Interviewer: What is the target, and where does the binder sit?

Designer: It is a bacterial DUF1579 domain-containing protein. The site spans strands and loops, mixing prolines and phenylalanines with arginines and aspartates. An 83-residue minibinder meets it mainly through helices 1 and 4. All structures and outcomes here are computed predictions, not measurements.

Interviewer: The target sequence is: MNADLQKLGRRLVGRWTTEATHPGLPGAIVTGSSEIEWLEGEHFLIYRSGYDHPDIPDSISIIGDTEGLHMHYFDTRGVHRILKVSVTREGWEMAMDRHSSAGSFASPDAPFSQRMTYTFEDGDRTMSGKAMLSFDDVNWDDDLEITYRRVF

The starting binder is: MEEKIRKVAKKYKKDFQDVVPNEKVGGQFLEDFIKILEERGIDEDEEVVKALDELIEENKGNKPLKMFYKAMKSAFILFVKNQ

Computed backbone of the complex, before any changes:
Amino acid sequence: MNADLQKLGRRLVGRWTTEATHPGLPGAIVTGSSEIEWLEGEHFLIYRSGYDHPDIPDSISIIGDTEGLHMHYFDTRGVHRILKVSVTREGWEMAMDRHSSAGSFASPDAPFSQRMTYTFEDGDRTMSGKAMLSFDDVNWDDDLEITYRRVF
Amino acid sequence: MEEKIRKVAKKYKKDFQDVVPNEKVGGQFLEDFIKILEERGIDEDEEVVKALDELIEENKGNKPLKMFYKAMKSAFILFVKNQ
């Protein structure tokens, strides 16, 4: 049993409303929701997200220990991405490397790497996420910013 | 060179959508880039990369366009590497 996964699940499980901004959508605030629950047996978290914007795809992700803690992300465009997950004192992080694999799974090389850092706030009733992109693994640019507010 | 750039944009379309989600804006950025390459007479891979470096610097005050050129540079290099 992965202790970091159990810690993360205790803080994440529930339903959240989201508000997001994206540099490629200047001036827009995009609303959405996320639902996070355990798959039966509690070896995997199931993380569903949707947004009220036509240019932002709905997604489902599975978080579990597959030779290290990873997220497998799938969306309505048919995109599959593999992200390394790490748990911190204040929250958690996801990282997709341009040249990535997870255990026996590999994804095609991508034009960018991505980091997303989540911080829990207000007694875990709020979670703030900030993404950065890199096209060269040296220089990082601001990307998506998301605020999660717990419904339950 | 135009044909190669369009193949890059097609192959990495979903990645470009993550960077420039508005498809009309992204399409215009692509057409503008192709026109710039034609106007400069650029026909070699190394020249494309150099032009992208210059365009990135020239457009550092226009974040969506700067990000498009950064993504195009990375995608172009990947495309050429995998040929």

What happens when binder Lys14 goes to Asp and Lys70 to Phe?

Designer: The variant is inferior to the start by the score. In helix 1, position 14 loses a hydrogen bond to the backbone of target Arg77. In helix 4, position 70 still touches target Phe135 but loses its salt bridge to Asp141. Either loss could matter.

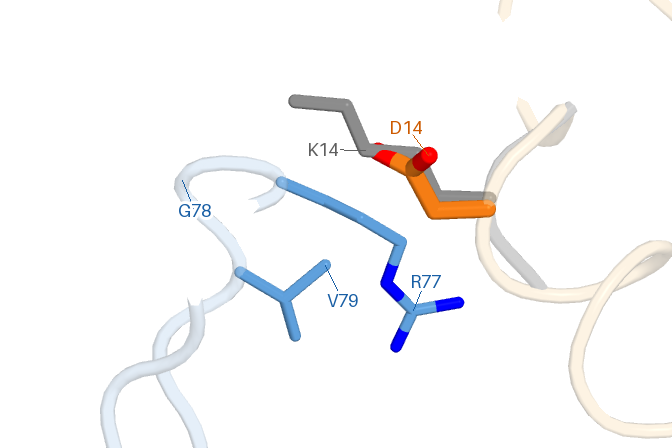
Lys14 to Asp beside target Arg77 and Val79, with the old side chain gray, the new orange and target residues blue. These views use one predicted model apiece and draw its polar contacts as dashes; the text goes by what most predictions agree on, which may be fewer bonds.

Interviewer: And Lys70 to Glu alone?

Designer: It is also inferior. Contact with target Phe135 survives, but a negative charge now sits beside target Asp141, probably turning attraction into repulsion.

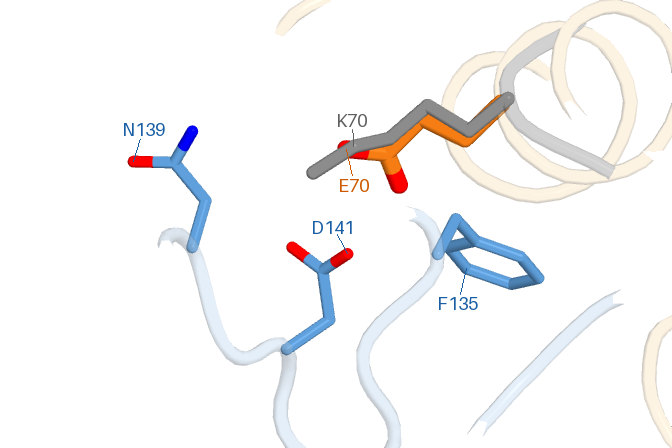
Lys70 to Glu near target Phe135 and Asp141.

Interviewer: What about Leu78 to Val, in helix 4?

Designer: By the score, it is far inferior. Leucine rests against target Asp109 and Ala110, whereas valine reaches only Asp109. The longer side chain seems needed to cover this loop, and valine also suits helices less well.

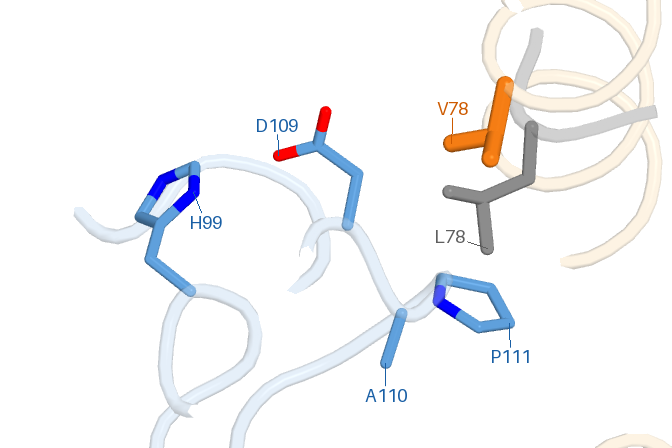
Leu78 to Val near target Asp109, Ala110 and Pro111.

Interviewer: Pro64 to Ala, earlier in that helix?

Designer: It is about level, so proline stays. Either residue only grazes the target loop around Pro23, which may explain the tolerance.

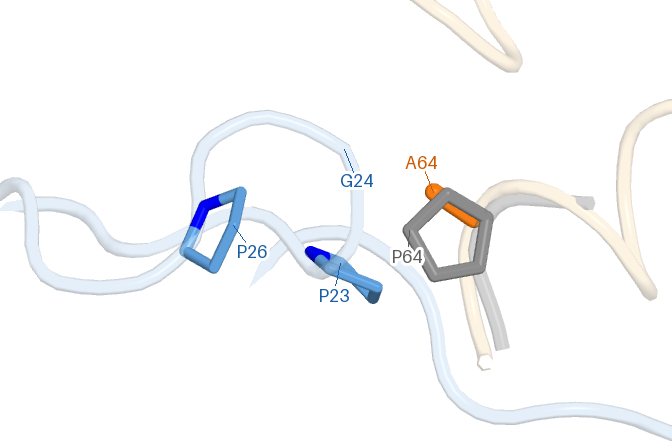
Pro64 to Ala near target Pro23, Gly24 and Pro26.

Interviewer: How does Lys14 to Trp fare?

Designer: It is inferior by the score. Tryptophan still lies against target Arg77 and Val79, but the hydrogen bonds with Arg77 disappear, and binder Asp18 and Ala75 lose contact with target Phe112 and Pro111, respectively. The bulky ring may shift the binder.

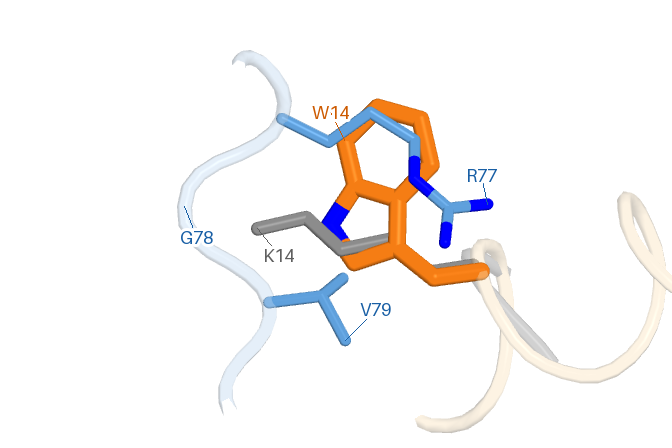
Lys14 to Trp beside target Arg77 and Val79.

Interviewer: Asp15 to Phe in helix 1, with Lys81 to Leu in helix 4?

Designer: That pair is far inferior, with no reliable placement on the target. Asp15 forms a salt bridge with target Arg81 that phenylalanine cannot make, while binder Lys81 only brushes target His99 and Asp109. Their effects cannot be separated.

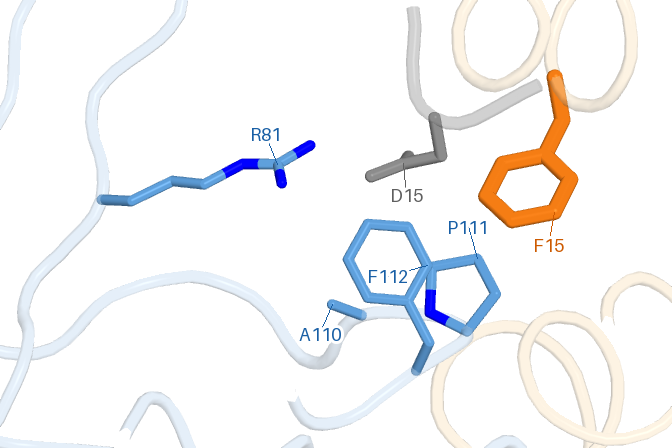
Asp15 to Phe, overlaid on the earlier pose, near target Arg81 and Pro111.

Interviewer: What of Asp15 to Leu, with Asn22 to Arg in the following loop?

Designer: The result is inferior. Leu15 meets target Pro111, Phe112 and Phe135, and binder Arg22 meets target Leu25. However, position 15 loses its salt bridge, and binder Asp18 and Val19 lose aromatic contacts. The new packing may simply displace the old.

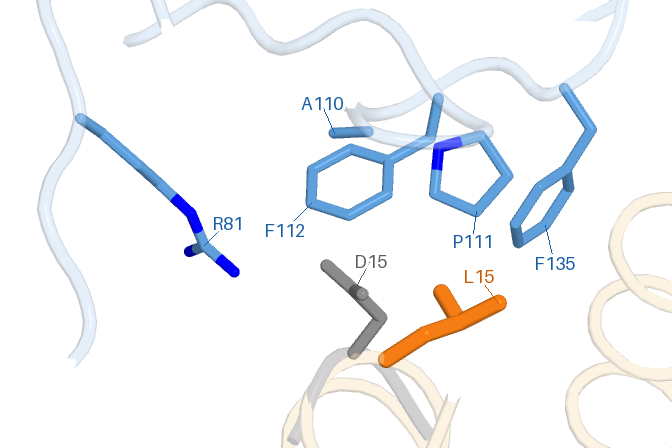
Asp15 to Leu among target Arg81, Pro111, Phe112 and Phe135.

Interviewer: And Tyr12 to Leu, in helix 1?

Designer: The score marks it inferior. Tyrosine lies against target Pro111, while leucine finds no lasting contact, and binder Ala75 also leaves that proline. Aromatic rings pair well with proline, which plausibly explains the preference.

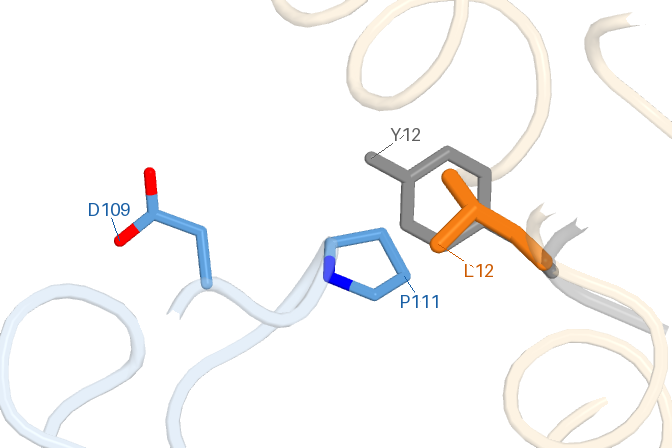
Tyr12 to Leu near target Asp109 and Pro111.

Interviewer: Binder Lys81 to Phe, by itself?

Designer: Far inferior, and the complex has no dependable predicted arrangement. The lysine hardly meets target His99 and Asp109, so the contacts do not explain so large an effect.

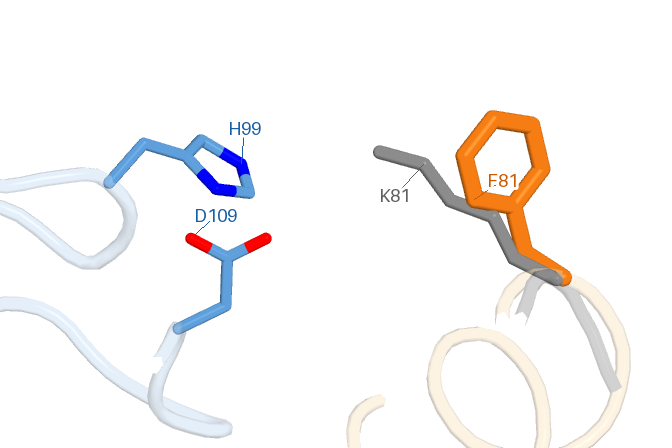
Lys81 to Phe, overlaid on the earlier pose, near target His99 and Asp109.

Interviewer: Asp18 to Ser in helix 1, together with Lys70 to His?

Designer: This variant is inferior by the score. Ser18 hydrogen-bonds to target Arg77 but gives up salt bridges with Arg77 and Arg81. His70 keeps target Phe135 but loses the bridge to Asp141. That loss echoes the earlier Lys70 variants, though neither substitution is isolated here.

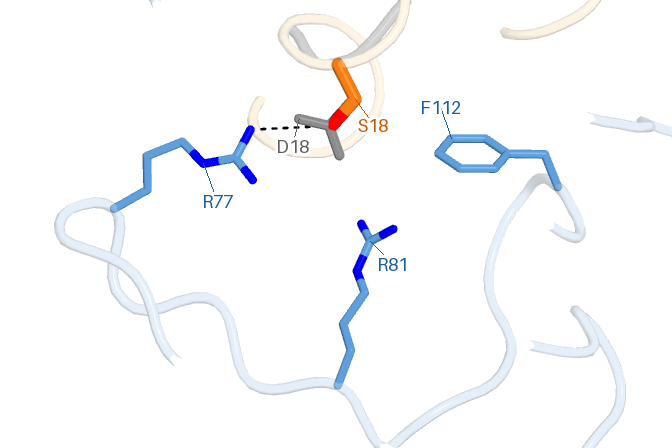
Asp18 to Ser beside target Arg77, Arg81 and Phe112.

Interviewer: What about Ala71 to Phe, in helix 4?

Designer: It is superior by the score and becomes the running best. Alanine touches only target Phe135, while phenylalanine also reaches Pro111 and Phe112, probably filling this hydrophobic patch better. Elsewhere, binder Asn22 gains a hydrogen bond to target Asp55, although Lys14 loses its bond to the backbone of target Arg77, and Lys66 its salt bridge to target Asp141.

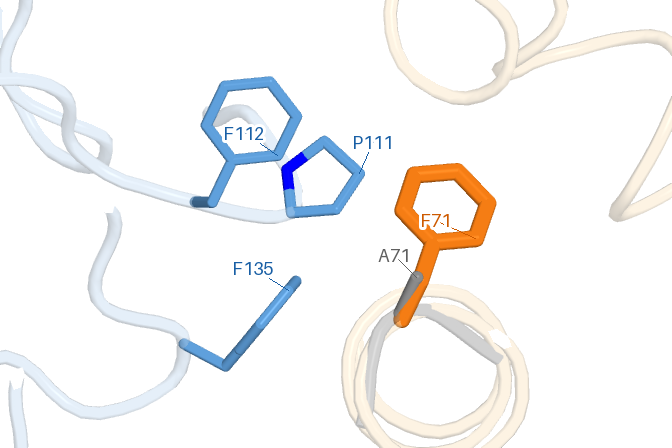
Ala71 to Phe among target Pro111, Phe112 and Phe135.

Interviewer: With Phe71 carried forward, what does Ala51 to Leu do?

Designer: It roughly ties with the running best and is not kept. Neither residue at this helix 3 position makes lasting contact with the target.

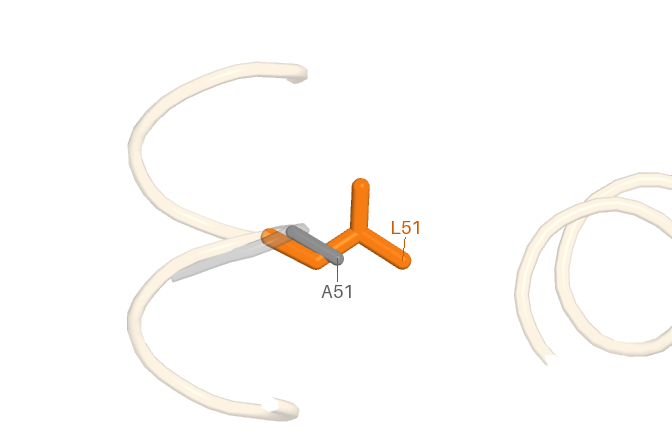
Ala51 to Leu, with no target residue near enough to draw.

Interviewer: Lys63 to Met and Met67 to Leu, both in helix 4?

Designer: Together they are far inferior, and the binder's placement becomes uncertain. In the running best, Lys63 touches target Pro23, and Met67 lies across target Phe135 and Asp141. Branched leucine may fit less well than flexible methionine, but the lost charge could equally matter.

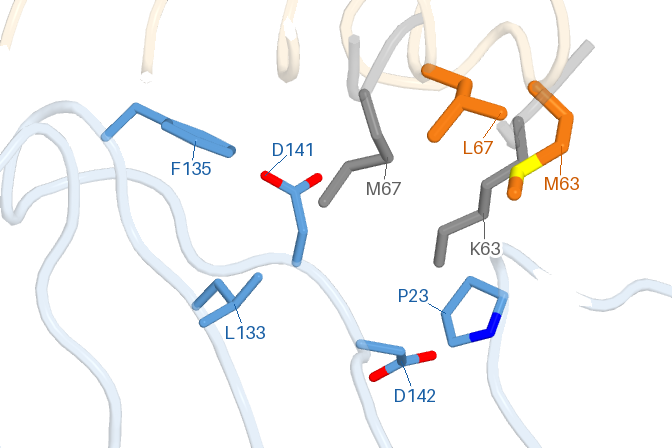
Met67 to Leu and Lys63 to Met, overlaid on the earlier pose, near target Pro23, Phe135 and Asp141.

Interviewer: And Asn62 to Asp, in the preceding loop?

Designer: The score is essentially unchanged, so asparagine stays. Neither side chain steadily engages the target, so the added charge presumably has little to act on.

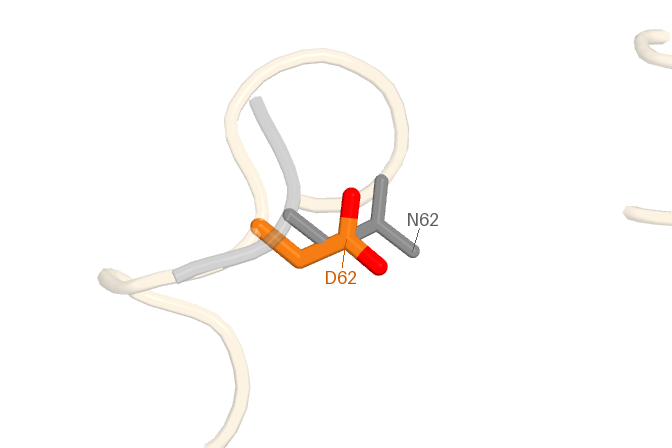
Asn62 to Asp, with no target residue within drawing range.

Interviewer: How about Asp15 to Thr with Met67 to Lys?

Designer: That is far inferior to the running best. Thr15 touches target Phe112 but lacks the salt bridge to Arg81. Lys67 keeps target Phe135 and trades contact with Asp141 for a hydrogen bond to the Asp142 backbone. Contacts with target His22 and Asp55 also vanish, suggesting a wider disturbance from either substitution or both.

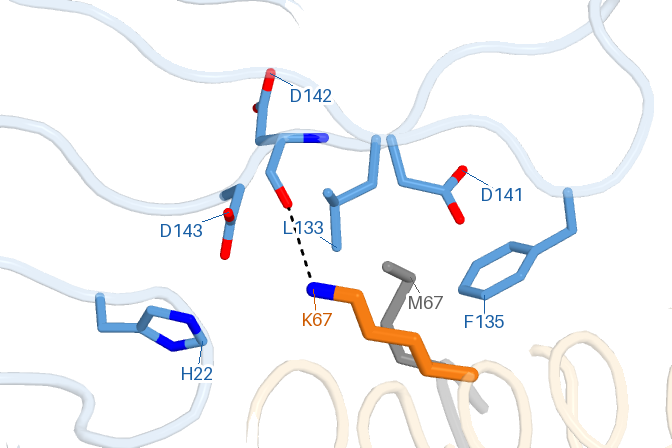
Met67 to Lys near target Phe135, Asp141 and Asp142.

Interviewer: Pro21 to Arg, in the loop after helix 1?

Designer: By the score it is far inferior, and no trustworthy pose emerges. Proline nestles against target His22, Gly24 and Leu25. A long, charged arginine may fit poorly there, or loosen a loop that proline stiffens.

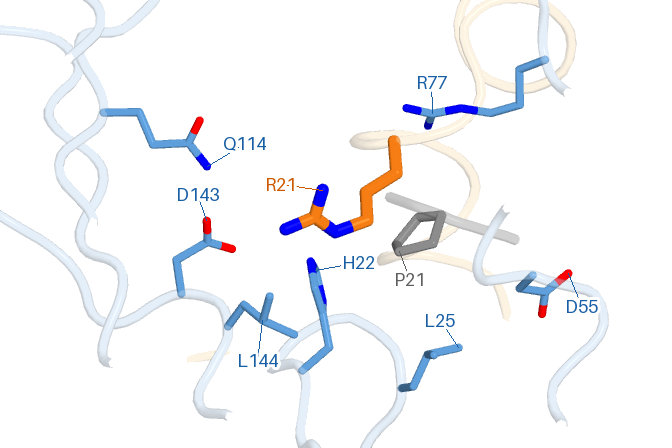
Pro21 to Arg, overlaid on the earlier pose, near target His22, Leu25 and Asp55.

Interviewer: What does Ser74 to Trp do in helix 4?

Designer: It proves far inferior. Both residues touch target Pro111 and Phe135, but only serine hydrogen-bonds to target Arg98 and the Pro111 backbone. Binder Lys63 also leaves target Pro23. A small polar group seems to suit this spot.

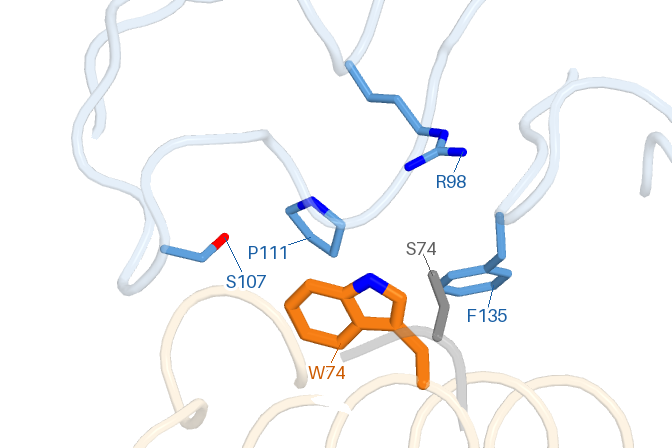
Ser74 to Trp near target Arg98, Pro111 and Phe135.

Interviewer: And Asp18 to Val with Phe71 to Val?

Designer: The pair is superior by the score, and both are kept. Val18 gives up the salt bridges to target Arg77 and Arg81, but retains its backbone hydrogen bond to target His22 and its contact with Phe112, and adds Leu133. Val71 keeps target Phe112 and Phe135 while releasing Pro111. Binder Lys63 gains a hydrogen bond to the backbone of target Asp142, though binder Val19 and Ser74 lose aromatic contacts. Hydrophobic packing may outweigh the lost charge pairs, but neither substitution can take the credit alone.

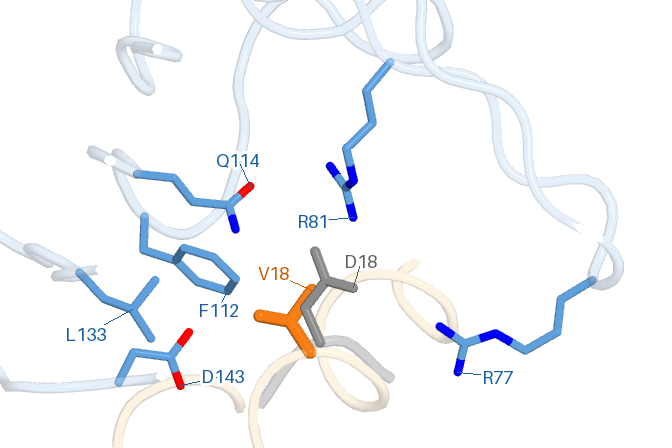
Asp18 to Val among target Arg77, Arg81, Phe112 and Leu133.

Interviewer: Which design is best overall?

Designer: That one, which differs from the start by Asp18 to Val and Ala71 to Val. It is far superior to the start by the score, and its interface is confidently predicted.

Its sequence is: MEEKIRKVAKKYKKDFQVVVPNEKVGGQFLEDFIKILEERGIDEDEEVVKALDELIEENKGNKPLKMFYKVMKSAFILFVKNQ

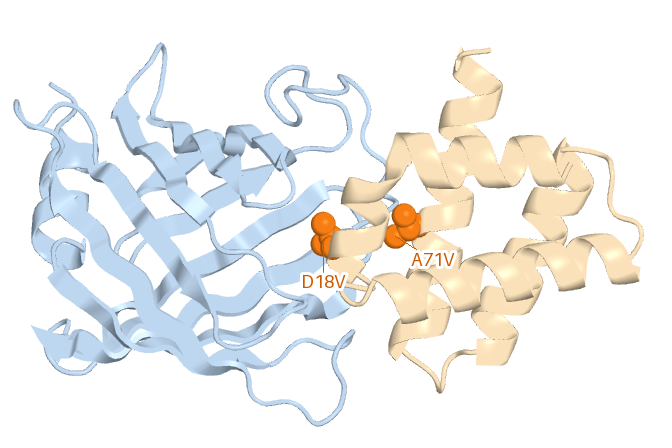
The final complex, with the target pale blue, the binder pale orange, and Val18 and Val71 as orange spheres.

Interviewer: So what does this target want from a binder?

Designer: The predictions favor hydrophobic coverage of target Pro111, Phe112, Leu133 and Phe135. The binder supplies it with valines at 18 and 71, an aromatic ring at 12, methionine at 67 and leucine at 78, while Pro21 fits the target's His22 loop.

Around that patch, they favor an acid at binder position 15 for target Arg81, though it is only ever changed alongside other residues, a lysine at 70 for target Asp141, and a small hydrogen-bond donor at 74. They disfavor tryptophan at 14 or 74, an acid at 70, arginine at 21, a shorter side chain at 78, and phenylalanine in place of binder Lys81.